Design review of a minibinder against a stress-response A/B barrel protein

A valine flanked by charged and polar side chains marks a helical face of the target, a bacterial stress-response A/B barrel domain-containing protein. An 89-residue minibinder lays two helices across this face. All structures and binding effects described here are computed, and none is measured.

Target sequence: MIRHIVLFRFKPGVSWDDPRALEAEGMAAKVGGEVPDLQEWSTGRNISTRPIAYDFAVIGLLEDEAALDRYLVHPFHQEAIRKWREISEWVIADLEE

Starting binder: SNRERALRLVERIIEEFYEQLIEIIRNNPEEEARRQYEELIRKTLEGARGELEEYGISEEDQERILEEARRKLEAHGRELFANFEEIRQ

Predicted starting complex, target first:
Amino acid sequence: MIRHIVLFRFKPGVSWDDPRALEAEGMAAKVGGEVPDLQEWSTGRNISTRPIAYDFAVIGLLEDEAALDRYLVHPFHQEAIRKWREISEWVIADLEE
Amino acid sequence: SNRERALRLVERIIEEFYEQLIEIIRNNPEEEARRQYEELIRKTLEGARGELEEYGISEEDQERILEEARRKLEAHGRELFANFEEIRQ
Repeated sequence: MIRHIVLFRFKPGVSWDDPRALEAEGMAAKVGGEVPDLQEWSTGRNISTRPIAYDFAVIGLLEDEAALDRYLVHPFHQEAIRKWREISEWVIADLEE
Repeated sequence: SNRERALRLVERIIEEFYEQLIEIIRNNPEEEARRQYEELIRKTLEGARGELEEYGISEEDQERILEEARRKLEAHGRELFANFEEIRQ
């Protein structure tokens, strides 16, 4: 099993008041229902005020590398990350479970 | 290698483009399908560039890979629109 973790940080000038951030959040929330390979999916906004904190996270569960590859190229996922790319940068961790 | 993995993902993205264009053609009159096709090319190449960047592929290699990918997408478009009516059946 692969635990897929993505942390997003807004570009300068972007906040949750930005309509683009609201759209990107909504699309990210739907990825779990649109991508069949995702066995678990959760999203959430950061609540920490610490300077090192990122703004948003998604966490998914995939059976293996083949499932991860299908998730990465899935058209809905690609549209979601296109929206996130406009407003953010991100880091990832893929953990074996 | 990261290069080999990234190239595999780009090939998969091109395969997804082909399937998506078939669906666009099946569900739309030709004028609208051509409009959606042009947008799909842009989105597909943007996604492919994103995957190359995440694997650390140099900008020079990205441009070469994406130029080849564009030619393949356009070849798919020419093929599928040449068979527009057959695909809708």

That valine is the target's Val73, and Arg12 and Ile13 of the binder's first helix both rest against it. On the same helix, Arg5 forms a salt bridge with target Glu65, Leu9 meets Asp69 and Gln20 meets Pro75. On the binder's second helix, Lys43 pairs with target Glu79, Lys43 and Glu46 lie against Arg82, and Glu51 and Glu54 hydrogen-bond to Gln78 and Trp90, respectively. Each variant is compared with the reference, the best design so far, which is initially the starting binder.

Scoring p.Gln20Met suggests much poorer binding to the target. The binder's glutamine sits against target Pro75, whereas the methionine variant cannot be placed on the target reliably. The two side chains are similar in length, so the polar amide may matter, but no contacts are available to confirm this.

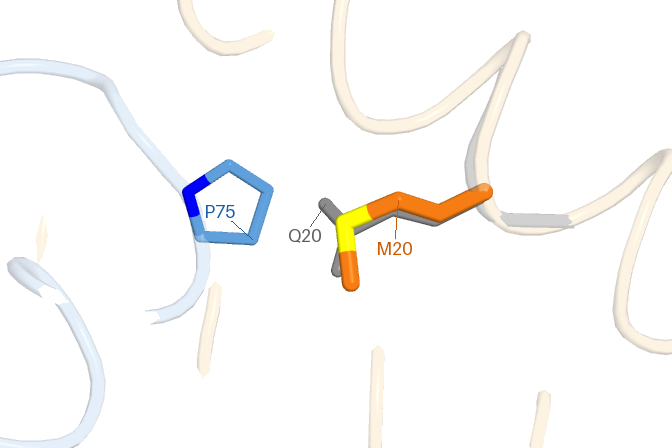
The p.Gln20Met variant laid onto the earlier design's pose, with the old side chain gray, the new one orange and target Pro75 blue. In every panel, a dashed line is a polar contact in that particular model; only those that persist from model to model count as bonds in the text.

For p.Glu51Tyr, the takeaway is that predicted binding improves greatly. The tyrosine keeps the hydrogen bond to target Gln78, adds another to the backbone of Leu72 and leans against that leucine. A ring tipped with a hydroxyl plausibly suits this partly nonpolar spot, enough to outweigh binder Glu54 losing its contacts with target Trp90. This variant becomes the reference.

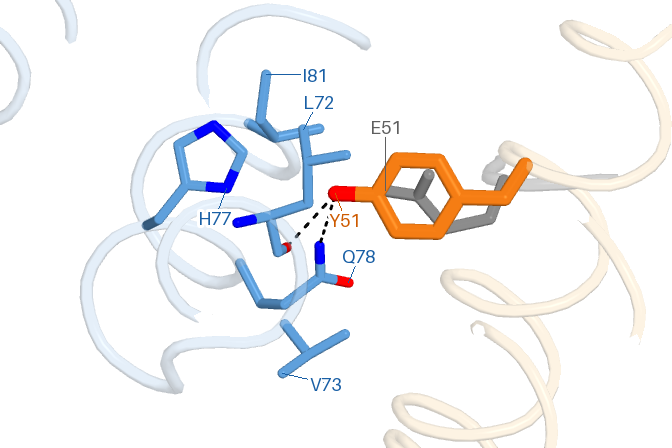
The p.Glu51Tyr change among target Leu72, Val73, His77, Gln78 and Ile81.

Built into the reference, p.Ile13Phe is predicted to tighten binding. Isoleucine reaches only target Val73, while phenylalanine spans Val73 and Gln78. The larger nonpolar side chain probably covers more of the middle of the site. Phe13 is carried forward with Tyr51.

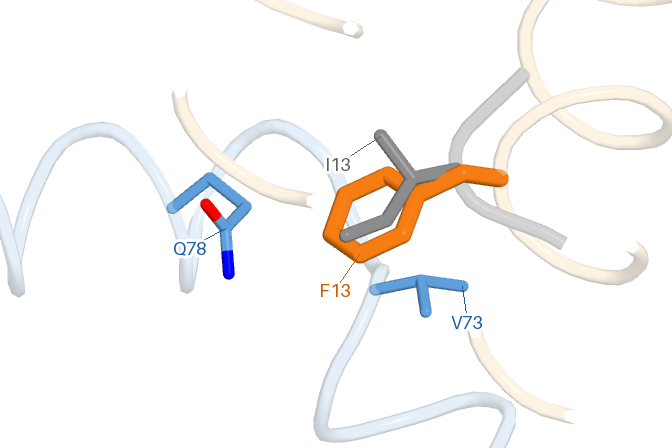
The p.Ile13Phe change beside target Val73 and Gln78.

The call for p.Phe13Val is that modelled binding is down. Valine still meets target Val73 but falls short of Gln78, supporting the idea that reach matters here. Binder Arg5 also loses its salt bridge to target Asp69 and its packing against Glu65.

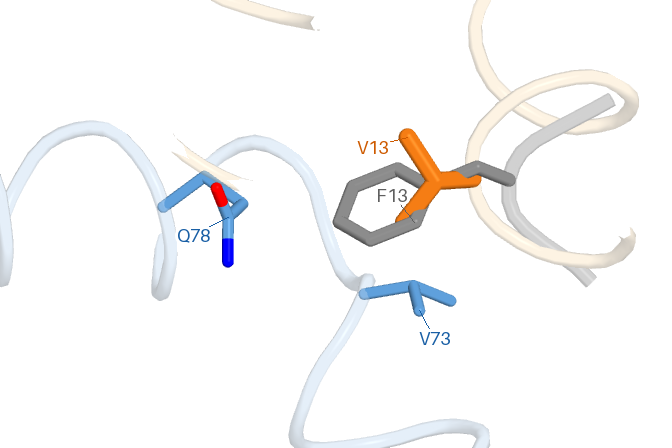
The p.Phe13Val change beside target Val73 and Gln78.

Relative to the reference, p.Gly47Leu is expected to strongly disfavor complex formation. This glycine in the binder's second helix only grazes target Gln78, whereas leucine presses against Gln78 and Arg82. Meanwhile, the salt bridges from binder Glu46 to target Arg82 and from binder Arg5 to target Asp69 disappear. The added bulk may shift a helix that needs to lie close.

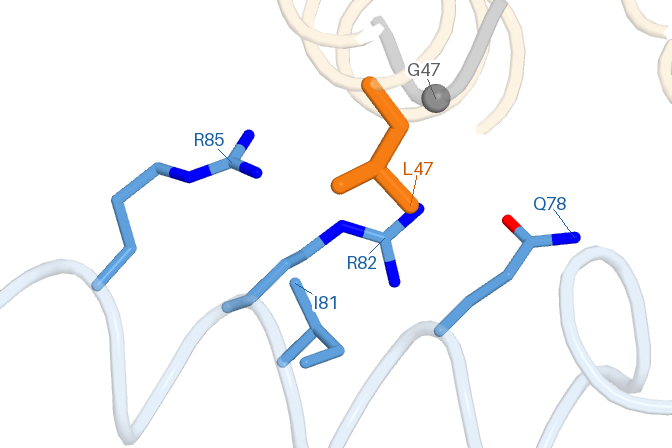
The p.Gly47Leu change among target Gln78, Ile81, Arg82 and Arg85.

Modelling p.Arg8Tyr suggests essentially unchanged binding. On the binder's first helix, arginine bridges to target Glu65 and Asp69, while tyrosine simply lies against Asp69. Either those charge pairs add little or the ring makes up for them. The reference keeps Arg8.

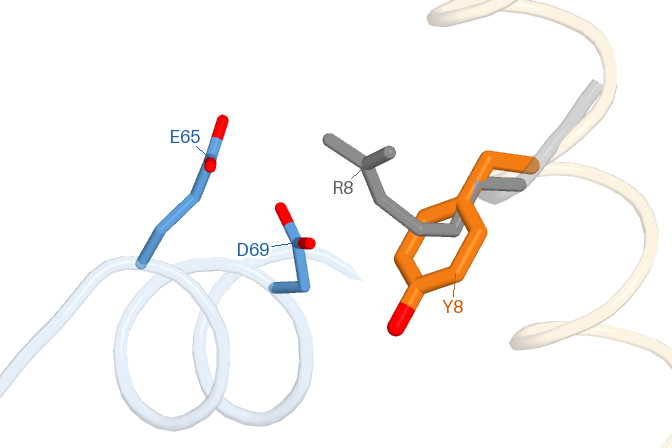
The p.Arg8Tyr change near target Glu65 and Asp69.

With p.Arg5Tyr and p.Gly47Tyr together, predicted binding deteriorates sharply. The variant has no dependable bound arrangement. It removes the charge that pairs binder Arg5 with target Glu65 and Asp69, and puts a ring where glycine skims Gln78. Crowding at position 47 would fit the leucine result, but the two effects cannot be separated.

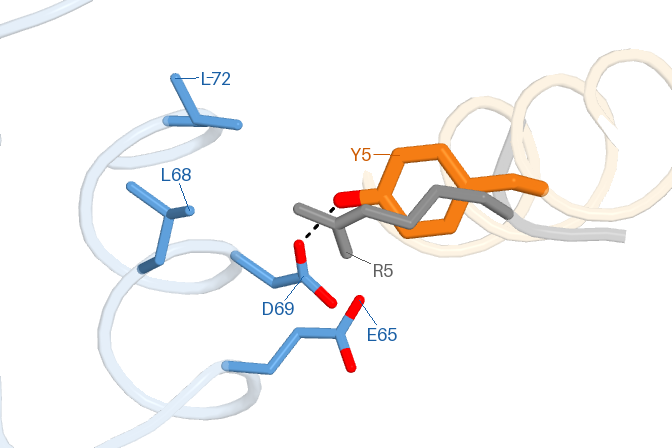
The p.Arg5Tyr change with target Glu65, Leu68, Asp69 and Leu72.

Introduced into the reference, p.Glu46Val loosens computed binding. The binder's glutamate forms a salt bridge with target Arg82, and valine finds no lasting contact. The backbone hydrogen bond between binder Lys43 and that arginine goes too, so the acid may help hold Arg82 against the second helix.

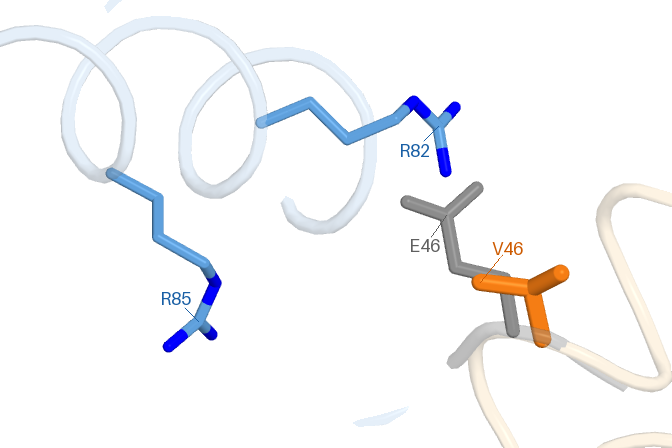
The p.Glu46Val change near target Arg82 and Arg85.

For p.Glu16Lys, predicted binding is flat. Both side chains extend from the binder's first helix to rest on target Pro75. Tolerance of a charge reversal suggests that this contact uses the carbon stem the two share. Glu16 stays.

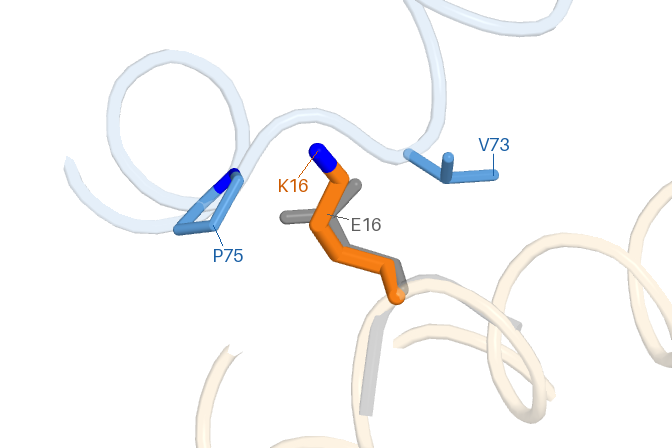
The p.Glu16Lys change beside target Val73 and Pro75.

Compared with the reference, p.Leu9Val seems to disfavor the modelled complex. The binder's leucine fits against target Asp69 and Leu72, while valine only brushes those residues and Val73. Valine is also nonpolar, but is probably too short to fill the space.

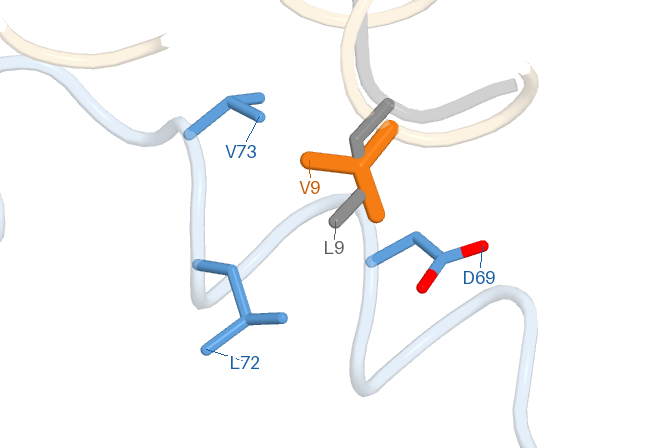
The p.Leu9Val change facing target Asp69, Leu72 and Val73.

Calculations on p.Arg5Lys with p.Phe13Tyr suggest much poorer binding. Lysine keeps the salt bridge to target Glu65 but loses the one to Asp69. Tyrosine retains the ring's contacts with target Val73 and Gln78 and adds a hydrogen bond to Gln78. These modest differences do not explain so large a drop, and this variant alone cannot assign it to either change.

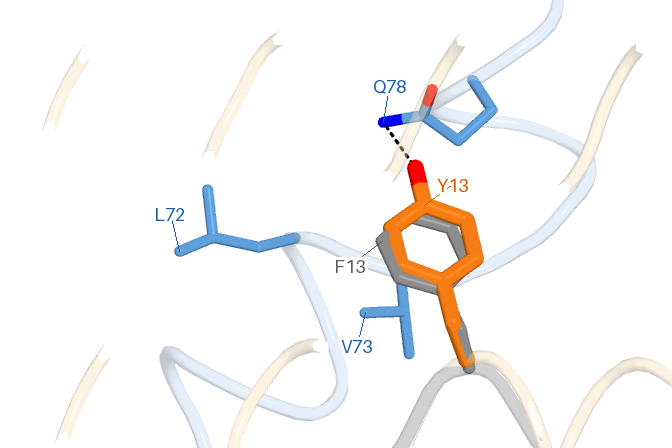
The p.Phe13Tyr change beside target Leu72, Val73 and Gln78.

The takeaway for p.Arg8Lys is that computed binding holds steady. Lysine keeps the positive charge yet only skims target Glu65 and Asp69, and binder Tyr51 loses its hydrogen bond to target Gln78. As with tyrosine at position 8, the arginine's salt bridges appear dispensable. The change is not adopted.

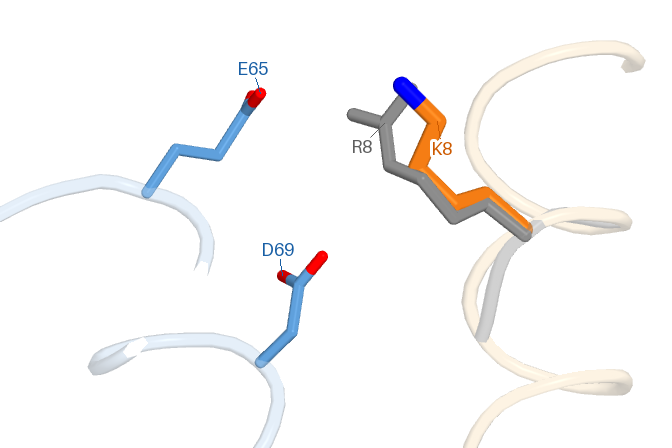
The p.Arg8Lys change near target Glu65 and Asp69.

Made together in the reference, p.Arg5Gly and p.Arg12Lys are predicted to loosen binding. Glycine gives up the salt bridges to target Glu65 and Asp69, and generally makes helices less stable. Lys12 lies against target Asp69 and Val73, where arginine meets Val73 close to the like-charged Arg70. The glycine is a plausible cause, although neither change is isolated.

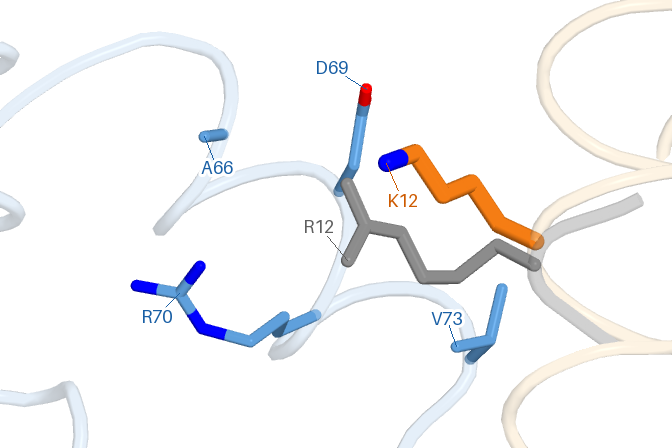
The p.Arg12Lys change among target Ala66, Asp69, Arg70 and Val73.

The call for p.Leu9Gln with p.Gln20Trp is that expected binding is far down. One change makes the binder's contact with target Asp69 and Leu72 polar, and the other brings a bulky ring to the position facing Pro75. Either could be disruptive, but no trustworthy placement emerges to show how.

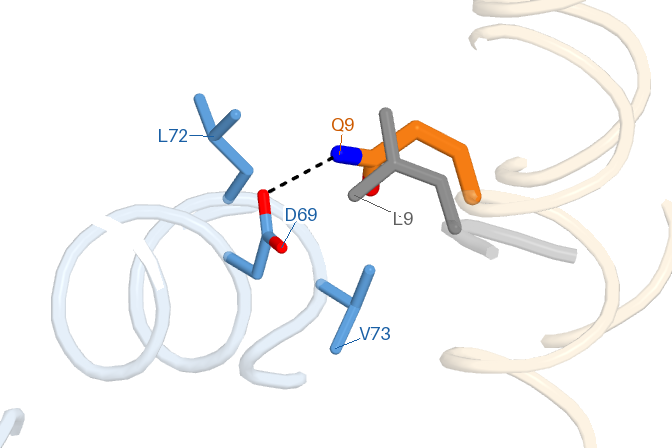
The p.Leu9Gln change with target Asp69, Leu72 and Val73.

On its own, p.Phe13Tyr is predicted to strongly disfavor complex formation. The ring again touches target Val73 and Gln78 and gains a hydrogen bond to Gln78. Since only a hydroxyl is added, the cost of fitting it in and stripping its water may exceed what that bond repays. This change could suffice to explain the earlier loss alongside p.Arg5Lys.

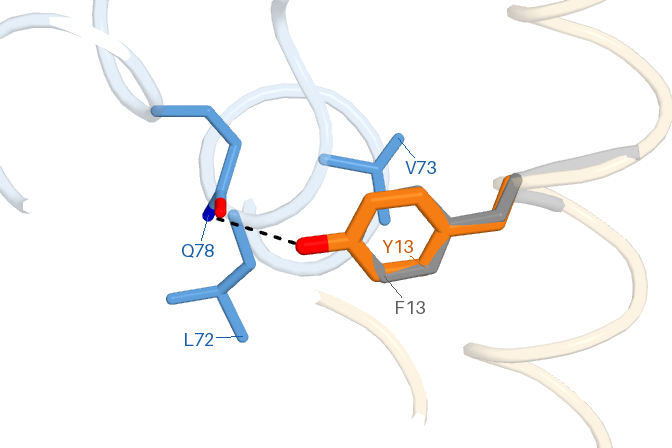
The single p.Phe13Tyr change beside target Leu72, Val73 and Gln78.

Modelling p.Arg5Lys alone suggests about the same binding. Here lysine makes no persistent contact, where arginine pairs with target Glu65 and Asp69. Those bridges therefore seem to contribute little, which further implicates Tyr13 in the paired variant. The reference retains Arg5.

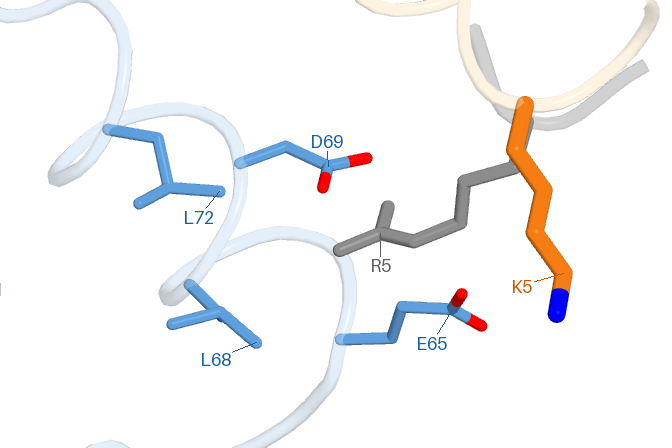
The p.Arg5Lys change with target Glu65, Leu68, Asp69 and Leu72.

With p.Arg12Leu and p.Phe13Leu together, predicted binding improves. Leu12 settles against target Asp69 and Val73 and removes a positive charge from beside Arg70, while Leu13 spans Val73 and Gln78 as phenylalanine does. Binder Glu16 gains contact with Val73, and binder Arg8 loses its bridge to Glu65. Less repulsion and more nonpolar cover around the valine are likely reasons, but the credit belongs to the pair. This variant becomes the reference.

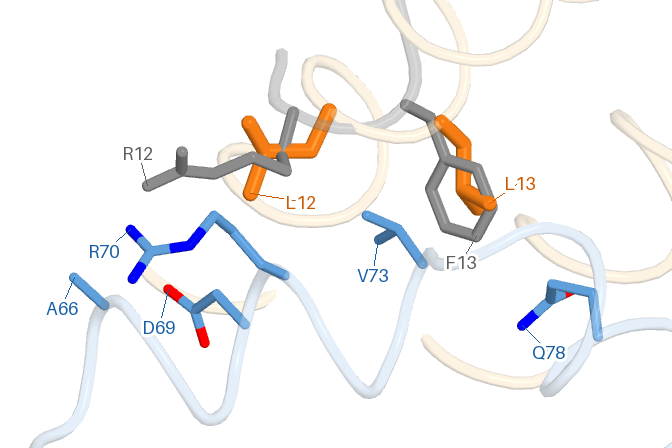
The p.Arg12Leu and p.Phe13Leu changes among target Ala66, Asp69, Arg70, Val73 and Gln78.

Placed in this new reference, p.Tyr51Leu roughly preserves computed binding. Leucine gives up the tyrosine's hydrogen bonds to target Leu72 and Gln78 and makes only glancing contact, while binder Leu9 gains contact with Val73 and Glu16 loses it. The earlier gain at position 51 may thus owe more to replacing glutamate with something uncharged than to hydrogen bonding. Tyr51 stays.

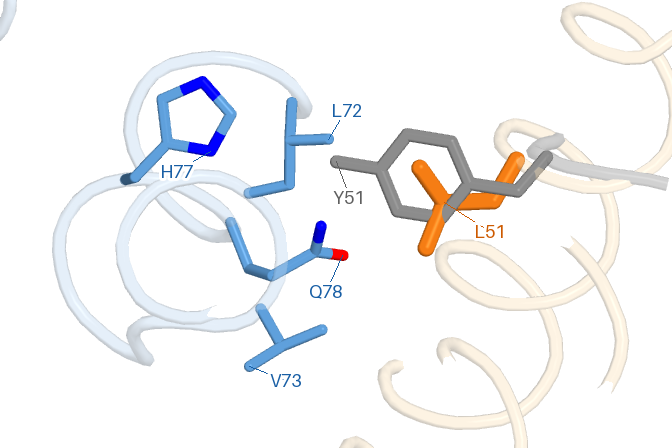
The p.Tyr51Leu change among target Leu72, Val73, His77 and Gln78.

For p.Arg5Tyr with p.Lys43Thr, modelled binding is down. Tyrosine trades salt bridges to target Glu65 and Asp69 for a hydrogen bond and packing at Asp69. Threonine still touches target Arg82 but loses the backbone hydrogen bond there and the salt bridge to Glu79. Weaker charge pairing at both ends of the site may be responsible, with each change's share unknown.

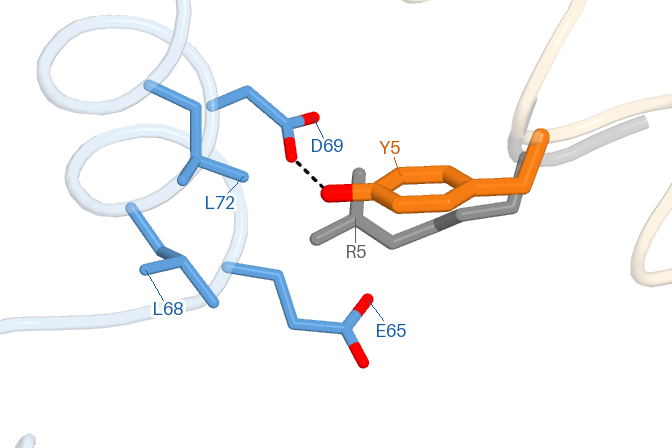
The p.Arg5Tyr change near target Glu65, Leu68, Asp69 and Leu72.

The best design overall carries p.Arg12Leu, p.Ile13Leu and p.Glu51Tyr relative to the start. It is predicted to bind far better than the starting binder, and its interface is modelled with confidence.

Final binder: SNRERALRLVELLIEEFYEQLIEIIRNNPEEEARRQYEELIRKTLEGARGYLEEYGISEEDQERILEEARRKLEAHGRELFANFEEIRQ

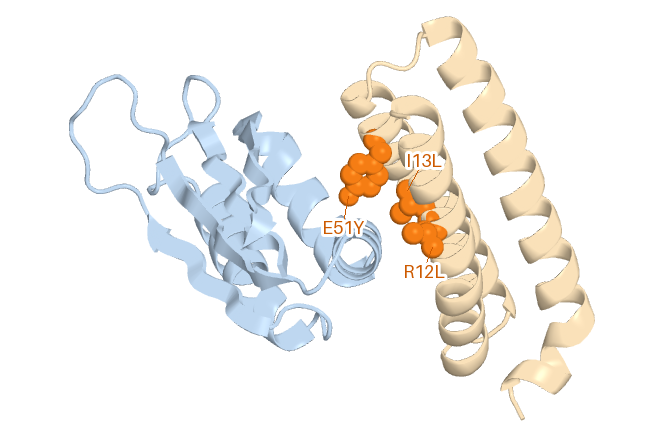
The whole final complex, with the target pale blue, the binder pale orange and side chains that differ from the start as orange spheres.

The predictions favor a nonpolar patch on the binder's first helix around target Leu72 and Val73, supplied by leucines at positions 9, 12 and 13. Position 9 appears to need leucine's length, and position 13 does best with a nonpolar side chain that reaches target Gln78. Valine at either position is best avoided, as is tyrosine at 13 especially. On the second helix, tyrosine at 51 is much preferred to glutamate, with leucine doing about as well as tyrosine, and position 47 favors glycine over bulk.

Around that core, the predictions favor keeping binder Gln20 against target Pro75 and an acid at position 46, which pairs with target Arg82 or, in the final design, Arg85. Binder Lys43 opposite target Glu79 is worth retaining on weaker evidence. Positions 5, 8 and 16 each tolerate lysine. Extra contacts alone are a poor guide on this surface, since both a hydroxyl at 13 and a leucine at 47 add them while greatly weakening predicted binding.